Minibinder design against Alteromonadaceae pyrroline-5-carboxylate reductase

The surface covered by the binder spans helices and loops near the start of the target chain, together with the chain's far end, and mixes charged, polar and hydrophobic side chains. The target is pyrroline-5-carboxylate reductase from Alteromonadaceae, an enzyme of proline biosynthesis. All structures and binding effects described here are computed, not measured.

Target sequence: MQHRNIAFIGAGNMTRSIISGLVNNAYPAHLITASNPSIGKLSALQADFGINVTQDNKEAVDASDVVVLAVKPQLMEQVCEKLAQQQDLSGKLFVSIAAGITTPRLQQMLGGTLPVVRTMPNTPSALGKGMTGLFADTNIDEVDKQYAADLMGQVGEIAWVEKESMIDGVIAAAGSSPAYFYLFLEAMQTEAERQGFDHATARLMVQQAMLGAAEMVCQHPHLELSELRTQVTSKGGTTAKAIESFQEQGLQQVVANAMQAAVKRAEEMAKQF

Starting binder sequence: SVLEDSIKLFLKLFEEFKKENGDEAVPIGKFLMKMMEFFKDFFEKLGLEKEKNKFLDWLEDFTDKIDFYI

Predicted starting complex, target first:
Amino acid sequence: MQHRNIAFIGAGNMTRSIISGLVNNAYPAHLITASNPSIGKLSALQADFGINVTQDNKEAVDASDVVVLAVKPQLMEQVCEKLAQQQDLSGKLFVSIAAGITTPRLQQMLGGTLPVVRTMPNTPSALGKGMTGLFADTNIDEVDKQYAADLMGQVGEIAWVEKESMIDGVIAAAGSSPAYFYLFLEAMQTEAERQGFDHATARLMVQQAMLGAAEMVCQHPHLELSELRTQVTSKGGTTAKAIESFQEQGLQQVVANAMQAAVKRAEEMAKQF
Amino acid sequence: SVLEDSIKLFLKLFEEFKKENGDEAVPIGKFLMKMMEFFKDFFEKLGLEKEKNKFLDWLEDFTDKIDFYI
């Protein structure tokens, strides 16, 4: 990937995950600066990765051509407005990892129509297993788009969306879905315990089955999900009876309703910023 | 200690703020930034650099617990 001077405003878990990926893939640590109000996370980043750290957001932004906005959404307005008051932001690329704040709103907070790539990562990014949706207006040049994609590619897979409104779909499909899987595993564990397995064994069985199934899906991208399911579903067997029960009880509609509720809630919350 | 008293005061002010203003994200974000600036300045004026850094670390962890989104 191209090596640019980059600042991370906010030293949370996503910042740490991206910096870890960059440094482990030979990105020069001296080109990376992280800023944060508190020193504890900064000291850890410096000790672990050898990057520059500061408690002064202005200092980090001054040193950089790319600025990652990695503060919580409720803090974004105050952080961005202060940066805009303190310095000229022209010539910089901004990459937002914050949920719920649109490109026009970020540009308003930054005091101009600066280049912004909006991203929507998810929590498995901490393990390098994330799924990130990206959006950029058509006037963002291809070098900047590629840089943003390479940056978020450090923590998982990426997908560009053509309309900013599609970010809400990314939230429903990838942002919230780790919790859907945790809920499904919880239900399986509860039933395994009812059948007589102890808590630790039930947990191990359901989590290992999910891990193995996920890996099978990822290693066979040329097979439809229905094909993978059919390959382990013998006619008239125990799996076939379980799958029939899910389908007869309306699993598809249950999933559709849940994801639509997530989209609706994301739209409602986005209006608060 | 001054640190412990500052944390107690912050928590009292935060609960009073929520009671009067609700729990909407932008107003809470403004409150958090104002309190951070107030206590940072307070500790700096008293020359309590270690306590300032501990308070800021604590406030960051506290803010993470009231996440309004993913």

The starting binder is a helical protein of 70 residues, and the prediction cannot place it reliably on the target. Every mutation is in the binder, and each design is built from, and compared with, the best design so far.

Design 1. The mutation p.Lys30Glu, in helix 2, leaves predicted binding about the same. It reverses a charge, but neither version has a dependable position on the target, so there are no contacts to interpret. Lys30 stays.

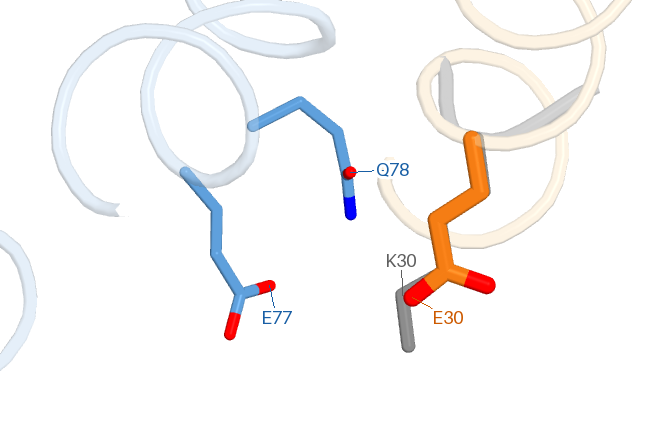
Close-up of p.Lys30Glu near target Glu77 and Gln78, with the old side chain in gray, the new one in orange and target residues in blue. Each close-up shows one of several predicted models, with close polar atoms joined by dashes; the text counts only contacts that most of the models share.

Design 2. Together, p.Leu32Phe and p.Glu37Asn in helix 2 and p.Asp57His in helix 3 make little predicted difference. Enlarging a hydrophobic side chain and removing two acids still leaves the binder's placement unresolved. None is carried forward.

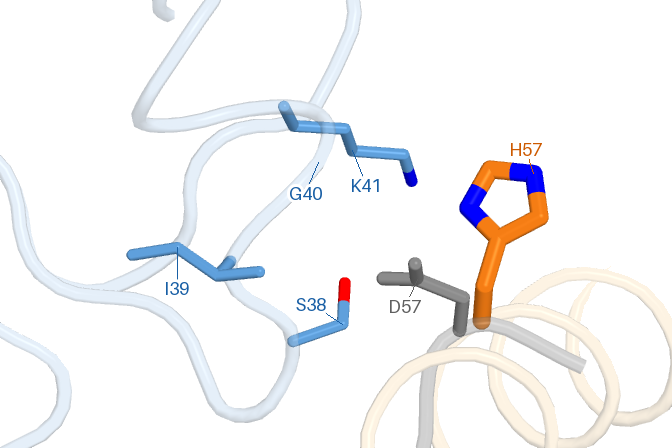
Close-up of p.Asp57His with target Ser38, Ile39, Gly40 and Lys41.

Design 3. The helix 3 mutation p.Glu60Asp is predicted to improve binding. The binder now takes a defined position, in which Asp60 hydrogen-bonds to target Asn36 and Ser38 and lies against target Lys41, forming a salt bridge. Aspartate has the same charge as glutamate but is one methylene shorter, which probably holds the carboxylate at a better distance for this polar cluster. This becomes the best design so far.

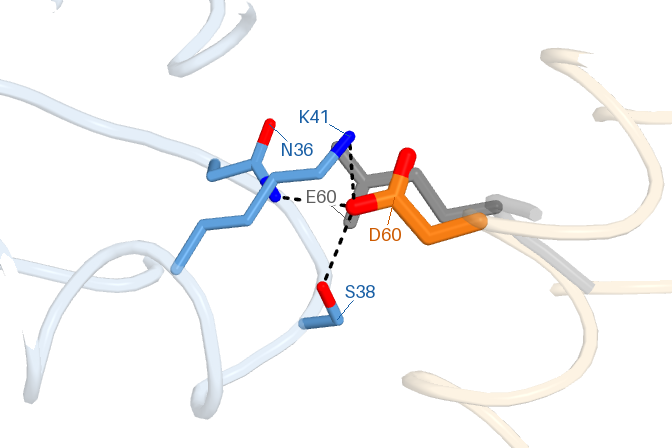
Close-up of p.Glu60Asp with target Asn36, Ser38 and Lys41.

Design 4. Combining p.Leu56Met in helix 3 with p.Ile70Val at the binder's tail is predicted to be tolerated, without a clear gain. Leu56 rests against target Ser38, and methionine reaches target Pro37 as well. Residue 70 trades a glancing contact with target Ser176 for equally faint ones with Met120 and Gly175, while binder Asp57 loses a hydrogen bond to the backbone of target Ile39. These conservative swaps are not kept.

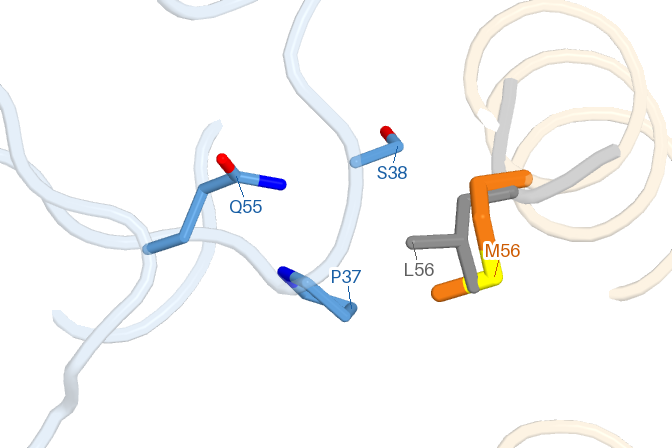
Close-up of p.Leu56Met with target Pro37, Ser38 and Gln55.

Design 5. With p.Val26Leu, p.Asn53Gln and p.Tyr69Pro, the binder comes out ahead in the prediction. In helix 2, the longer Leu26 keeps valine's contact with target Phe273 and extends to target Glu77. In helix 3, Gln53 stays against target Ile39 and adds a hydrogen bond to target Gln55. In the tail, Pro69 gives up tyrosine's contact with target Pro73 and only grazes target Met269. Binder Asp57 again loses its bond to target Ile39. Extra reach at 26 and 53 may explain the gain, but no mutation is isolated here. All three are carried forward.

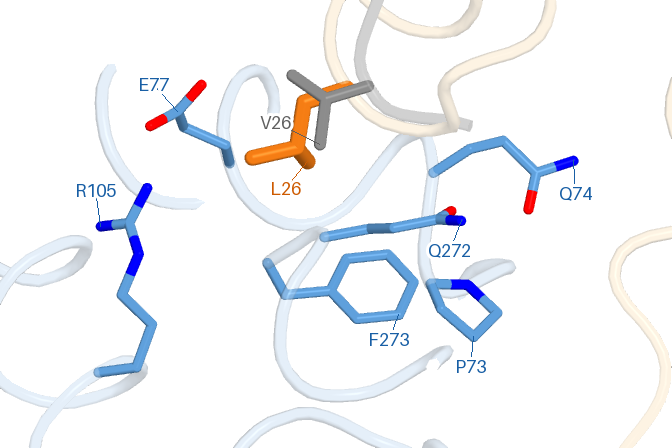
Close-up of p.Val26Leu with target residues including Gln74, Glu77 and Phe273.

Design 6. The set p.Ala25Phe, p.Gly29Leu and p.Leu56Glu brings a large predicted loss, and the binder no longer has a reliable placement. Beforehand, Ala25 sits against target Gln74 and Phe273, Gly29 skims target Gln74, Leu75 and Gln78, and Leu56 meets target Ser38. Added bulk on helix 2 could crowd the target, although the new charge at 56 may also contribute. The set is dropped.

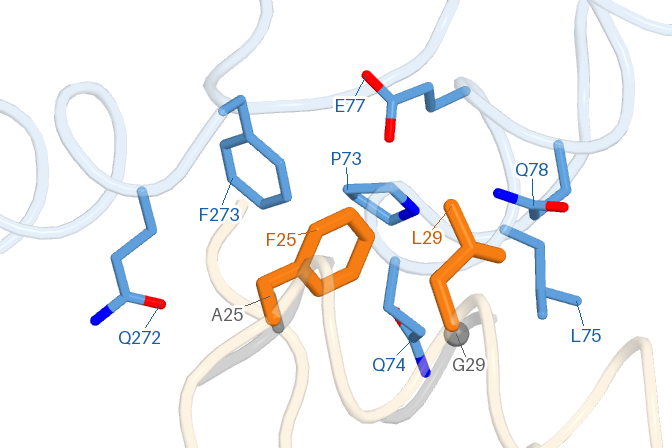
Close-up of p.Ala25Phe and p.Gly29Leu, laid onto the earlier design's pose, with target residues including Gln74, Leu75, Gln78 and Phe273.

Design 7. Pairing p.Gly29Leu with p.Asp64Gly is expected to hurt binding badly, again leaving the placement uncertain. Asp64, in helix 3, forms a salt bridge with target Lys41 and touches target Lys72. Glycine can do neither and tends to weaken helices. Leu29 is shared with design 6, which casts suspicion on it without separating its effect. Neither mutation is kept.

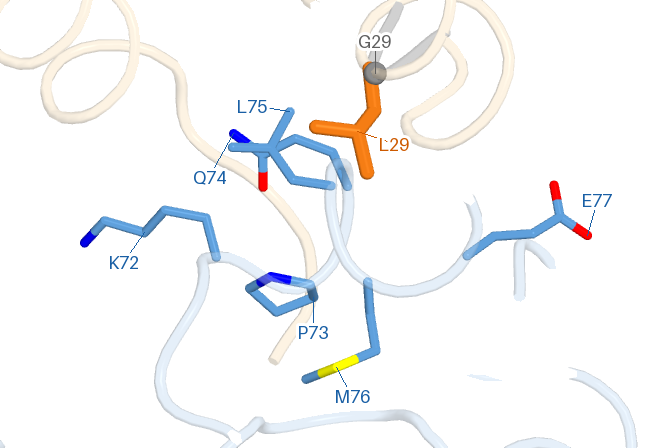
Close-up of p.Gly29Leu, laid onto the earlier design's pose, with target residues including Gln74, Leu75 and Glu77.

Design 8. On its own, p.Gly29Ser is predicted to impair binding severely. Serine presses against target Gln74, while neighboring binder residues lose contacts: Ala25 with target Phe273, Leu26 with target Glu77 and Leu32 with target Leu75. Gains along helix 3, including a salt bridge from Asp64 to target Lys72, do not compensate. Helix 2 apparently lies so close to the target that even a small side chain displaces it, which also fits both leucine designs. Gly29 stays.

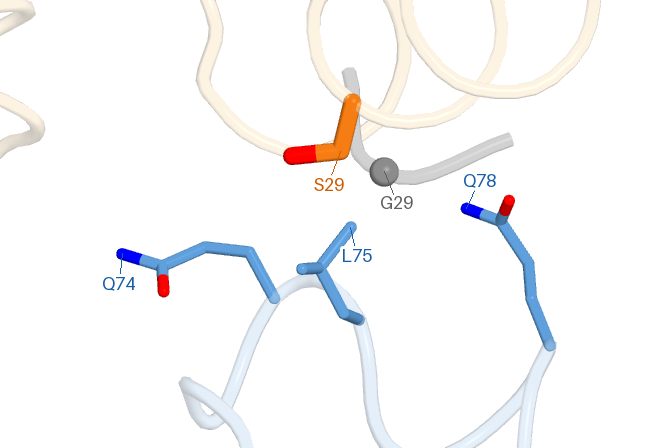
Close-up of p.Gly29Ser with target Gln74, Leu75 and Gln78.

Design 9. The mutation p.Gln53Met comes out behind in the prediction. Methionine is similar in length to glutamine but lacks its amide, so the hydrogen bond to target Gln55 disappears and contact with target Ile39 becomes marginal. Binder Phe68 also loses its hold on target Gln74. This position seems to benefit from a polar tip, and Gln53 is retained.

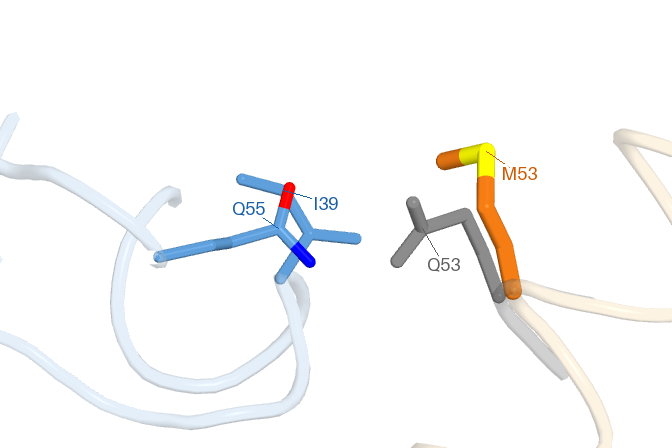
Close-up of p.Gln53Met with target Ile39 and Gln55.

Design 10. Predicted binding is essentially unchanged by p.Ala25Gln. Glutamine keeps alanine's contacts with target Gln74 and Phe273 and adds a hydrogen bond to Gln74. In helix 3, binder Asp57, Asp60 and Thr63 gain contacts with the target's Ile39 backbone, Ser38 and Lys72, respectively. Position 25 evidently has room for a longer side chain, but extra contacts need not mean a predicted gain. The mutation is not kept.

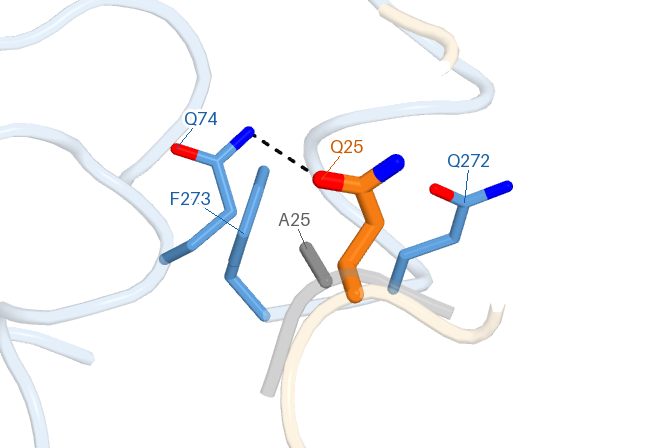
Close-up of p.Ala25Gln with target Gln74, Gln272 and Phe273.

Design 11. Introducing p.Leu26Tyr gives a predicted loss. Tyrosine meets target Glu77 and Phe273 just as leucine does, and helix 3 makes the same gains as in design 10, so the contacts do not explain the result. A rigid ring with a hydroxyl may fit less comfortably than an aliphatic side chain. Leu26 stays.

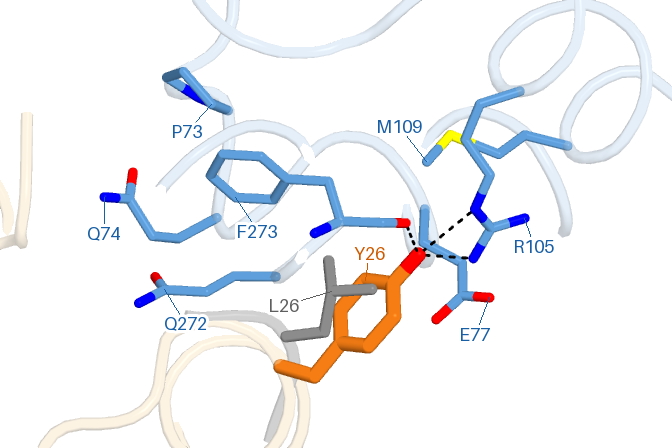
Close-up of p.Leu26Tyr with target residues including Glu77, Arg105 and Phe273.

Design 12. The combination of p.Ala25Pro, p.Met33Phe and p.Asp57Glu is predicted to be advantageous. Pro25 keeps contact with target Phe273 and shifts from Gln74 to Gln272. Where Met33 meets target Leu75 and Gln78, Phe33 lies along Gln78, Val79 and Lys82, whose nonpolar portions plausibly suit a broad ring. Glu57 keeps aspartate's hydrogen bond to the target's Gly40 backbone and rests against target Ser38 instead of bonding to it.

Elsewhere, binder Leu56 reaches target Pro37, Asp60 settles against target Ser38 and Asp64 pairs with target Lys72. Binder Leu32 and Gln53 lose contact with target Leu75 and Ile39, respectively, and Asp60 loses its bond to target Asn36. With so much rearrangement, no single mutation can take the credit. All three are carried forward.

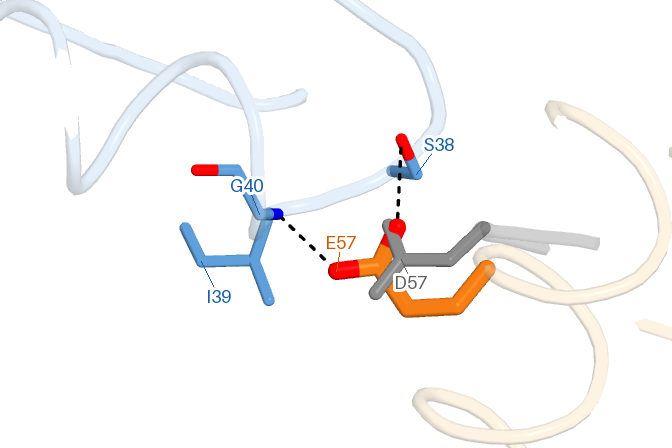
Close-up of p.Asp57Glu with target Ser38, Ile39 and Gly40.

Design 13. Making p.Phe17Leu and p.Phe68Leu together is expected to help binding. In the tail, Phe68 only brushes target Gln74, whereas Leu68 nestles against both Lys72 and Gln74. Binder Asp60 also gains close contact with target Lys41. The smaller side chain may seat the tail better, but residue 17, in helix 1, could act through the binder's fold despite having no persistent target contact in either form. Both mutations are kept.

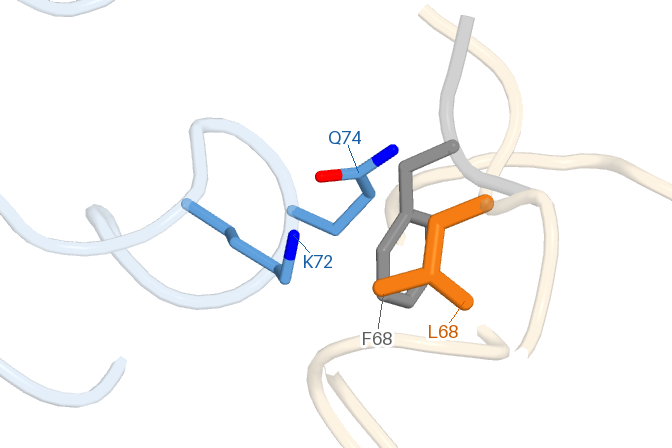
Close-up of p.Phe68Leu with target Lys72 and Gln74.

Design 14. The pair p.Leu26Ser and p.Phe33Leu is predicted to be very damaging. Ser26 hydrogen-bonds to target Glu77 but gives up leucine's contact with target Phe273. Leu33 keeps target Gln78 but no longer reaches Val79 or Lys82. Binder Pro25, Leu32 and Asp60 pick up contacts with target Gln74, Leu75 and Asn36, respectively, yet these do not offset the change. Lost hydrophobic coverage is the likely cause, though the share of each mutation is unknown. Both are discarded.

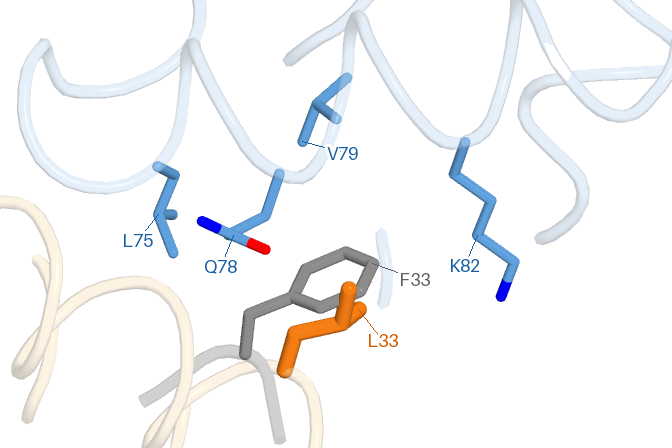
Close-up of p.Phe33Leu with target Leu75, Gln78, Val79 and Lys82.

Design 13 is the best overall, with a confidently modelled interface and far better predicted binding than the start. It carries p.Phe17Leu, p.Ala25Pro, p.Val26Leu, p.Met33Phe, p.Asn53Gln, p.Asp57Glu, p.Glu60Asp, p.Phe68Leu and p.Tyr69Pro.

Final binder sequence: SVLEDSIKLFLKLFEELKKENGDEPLPIGKFLFKMMEFFKDFFEKLGLEKEKQKFLEWLDDFTDKIDLPI

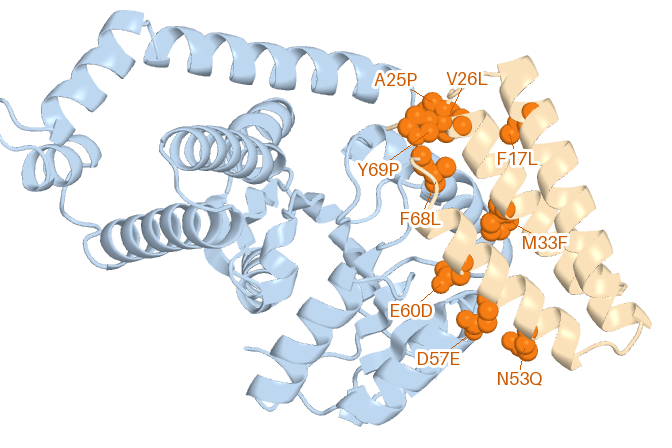
The whole final complex, with the target in pale blue, the binder in pale orange and side chains that differ from the start as orange spheres.

On helix 2, the predictions favor hydrophobic side chains on either side of a glycine: Pro25 and Leu26 against target Phe273, Gly29 where the helix passes closest, and Phe33 along target Gln78, Val79 and Lys82. Binder Lys30 touches target Gln78, and binder Glu37 forms a salt bridge with target Lys82.

On helix 3, they favor polar and acidic groups. The short Asp60 engages target Ser38 and Lys41, Asp64 also pairs with Lys41, Glu57 bonds to the target's Ile39 and Gly40 backbone, and Gln53 offers an amide to target Gln55. Beside them, binder Leu56 and Met36 cover target Pro37. The favored tail is nonpolar, with Leu68 against target Lys72 and Gln74, the Pro69 backbone bonded to Gln74, and Ile70 against target Pro73, Met269 and Phe273.

Single mutations give the clearest predicted preferences: aspartate over glutamate at 60, and avoiding serine at 29, tyrosine at 26 and methionine at 53. Combined mutations also argue, less firmly, against leucine at 29 and against shrinking 26 and 33 together.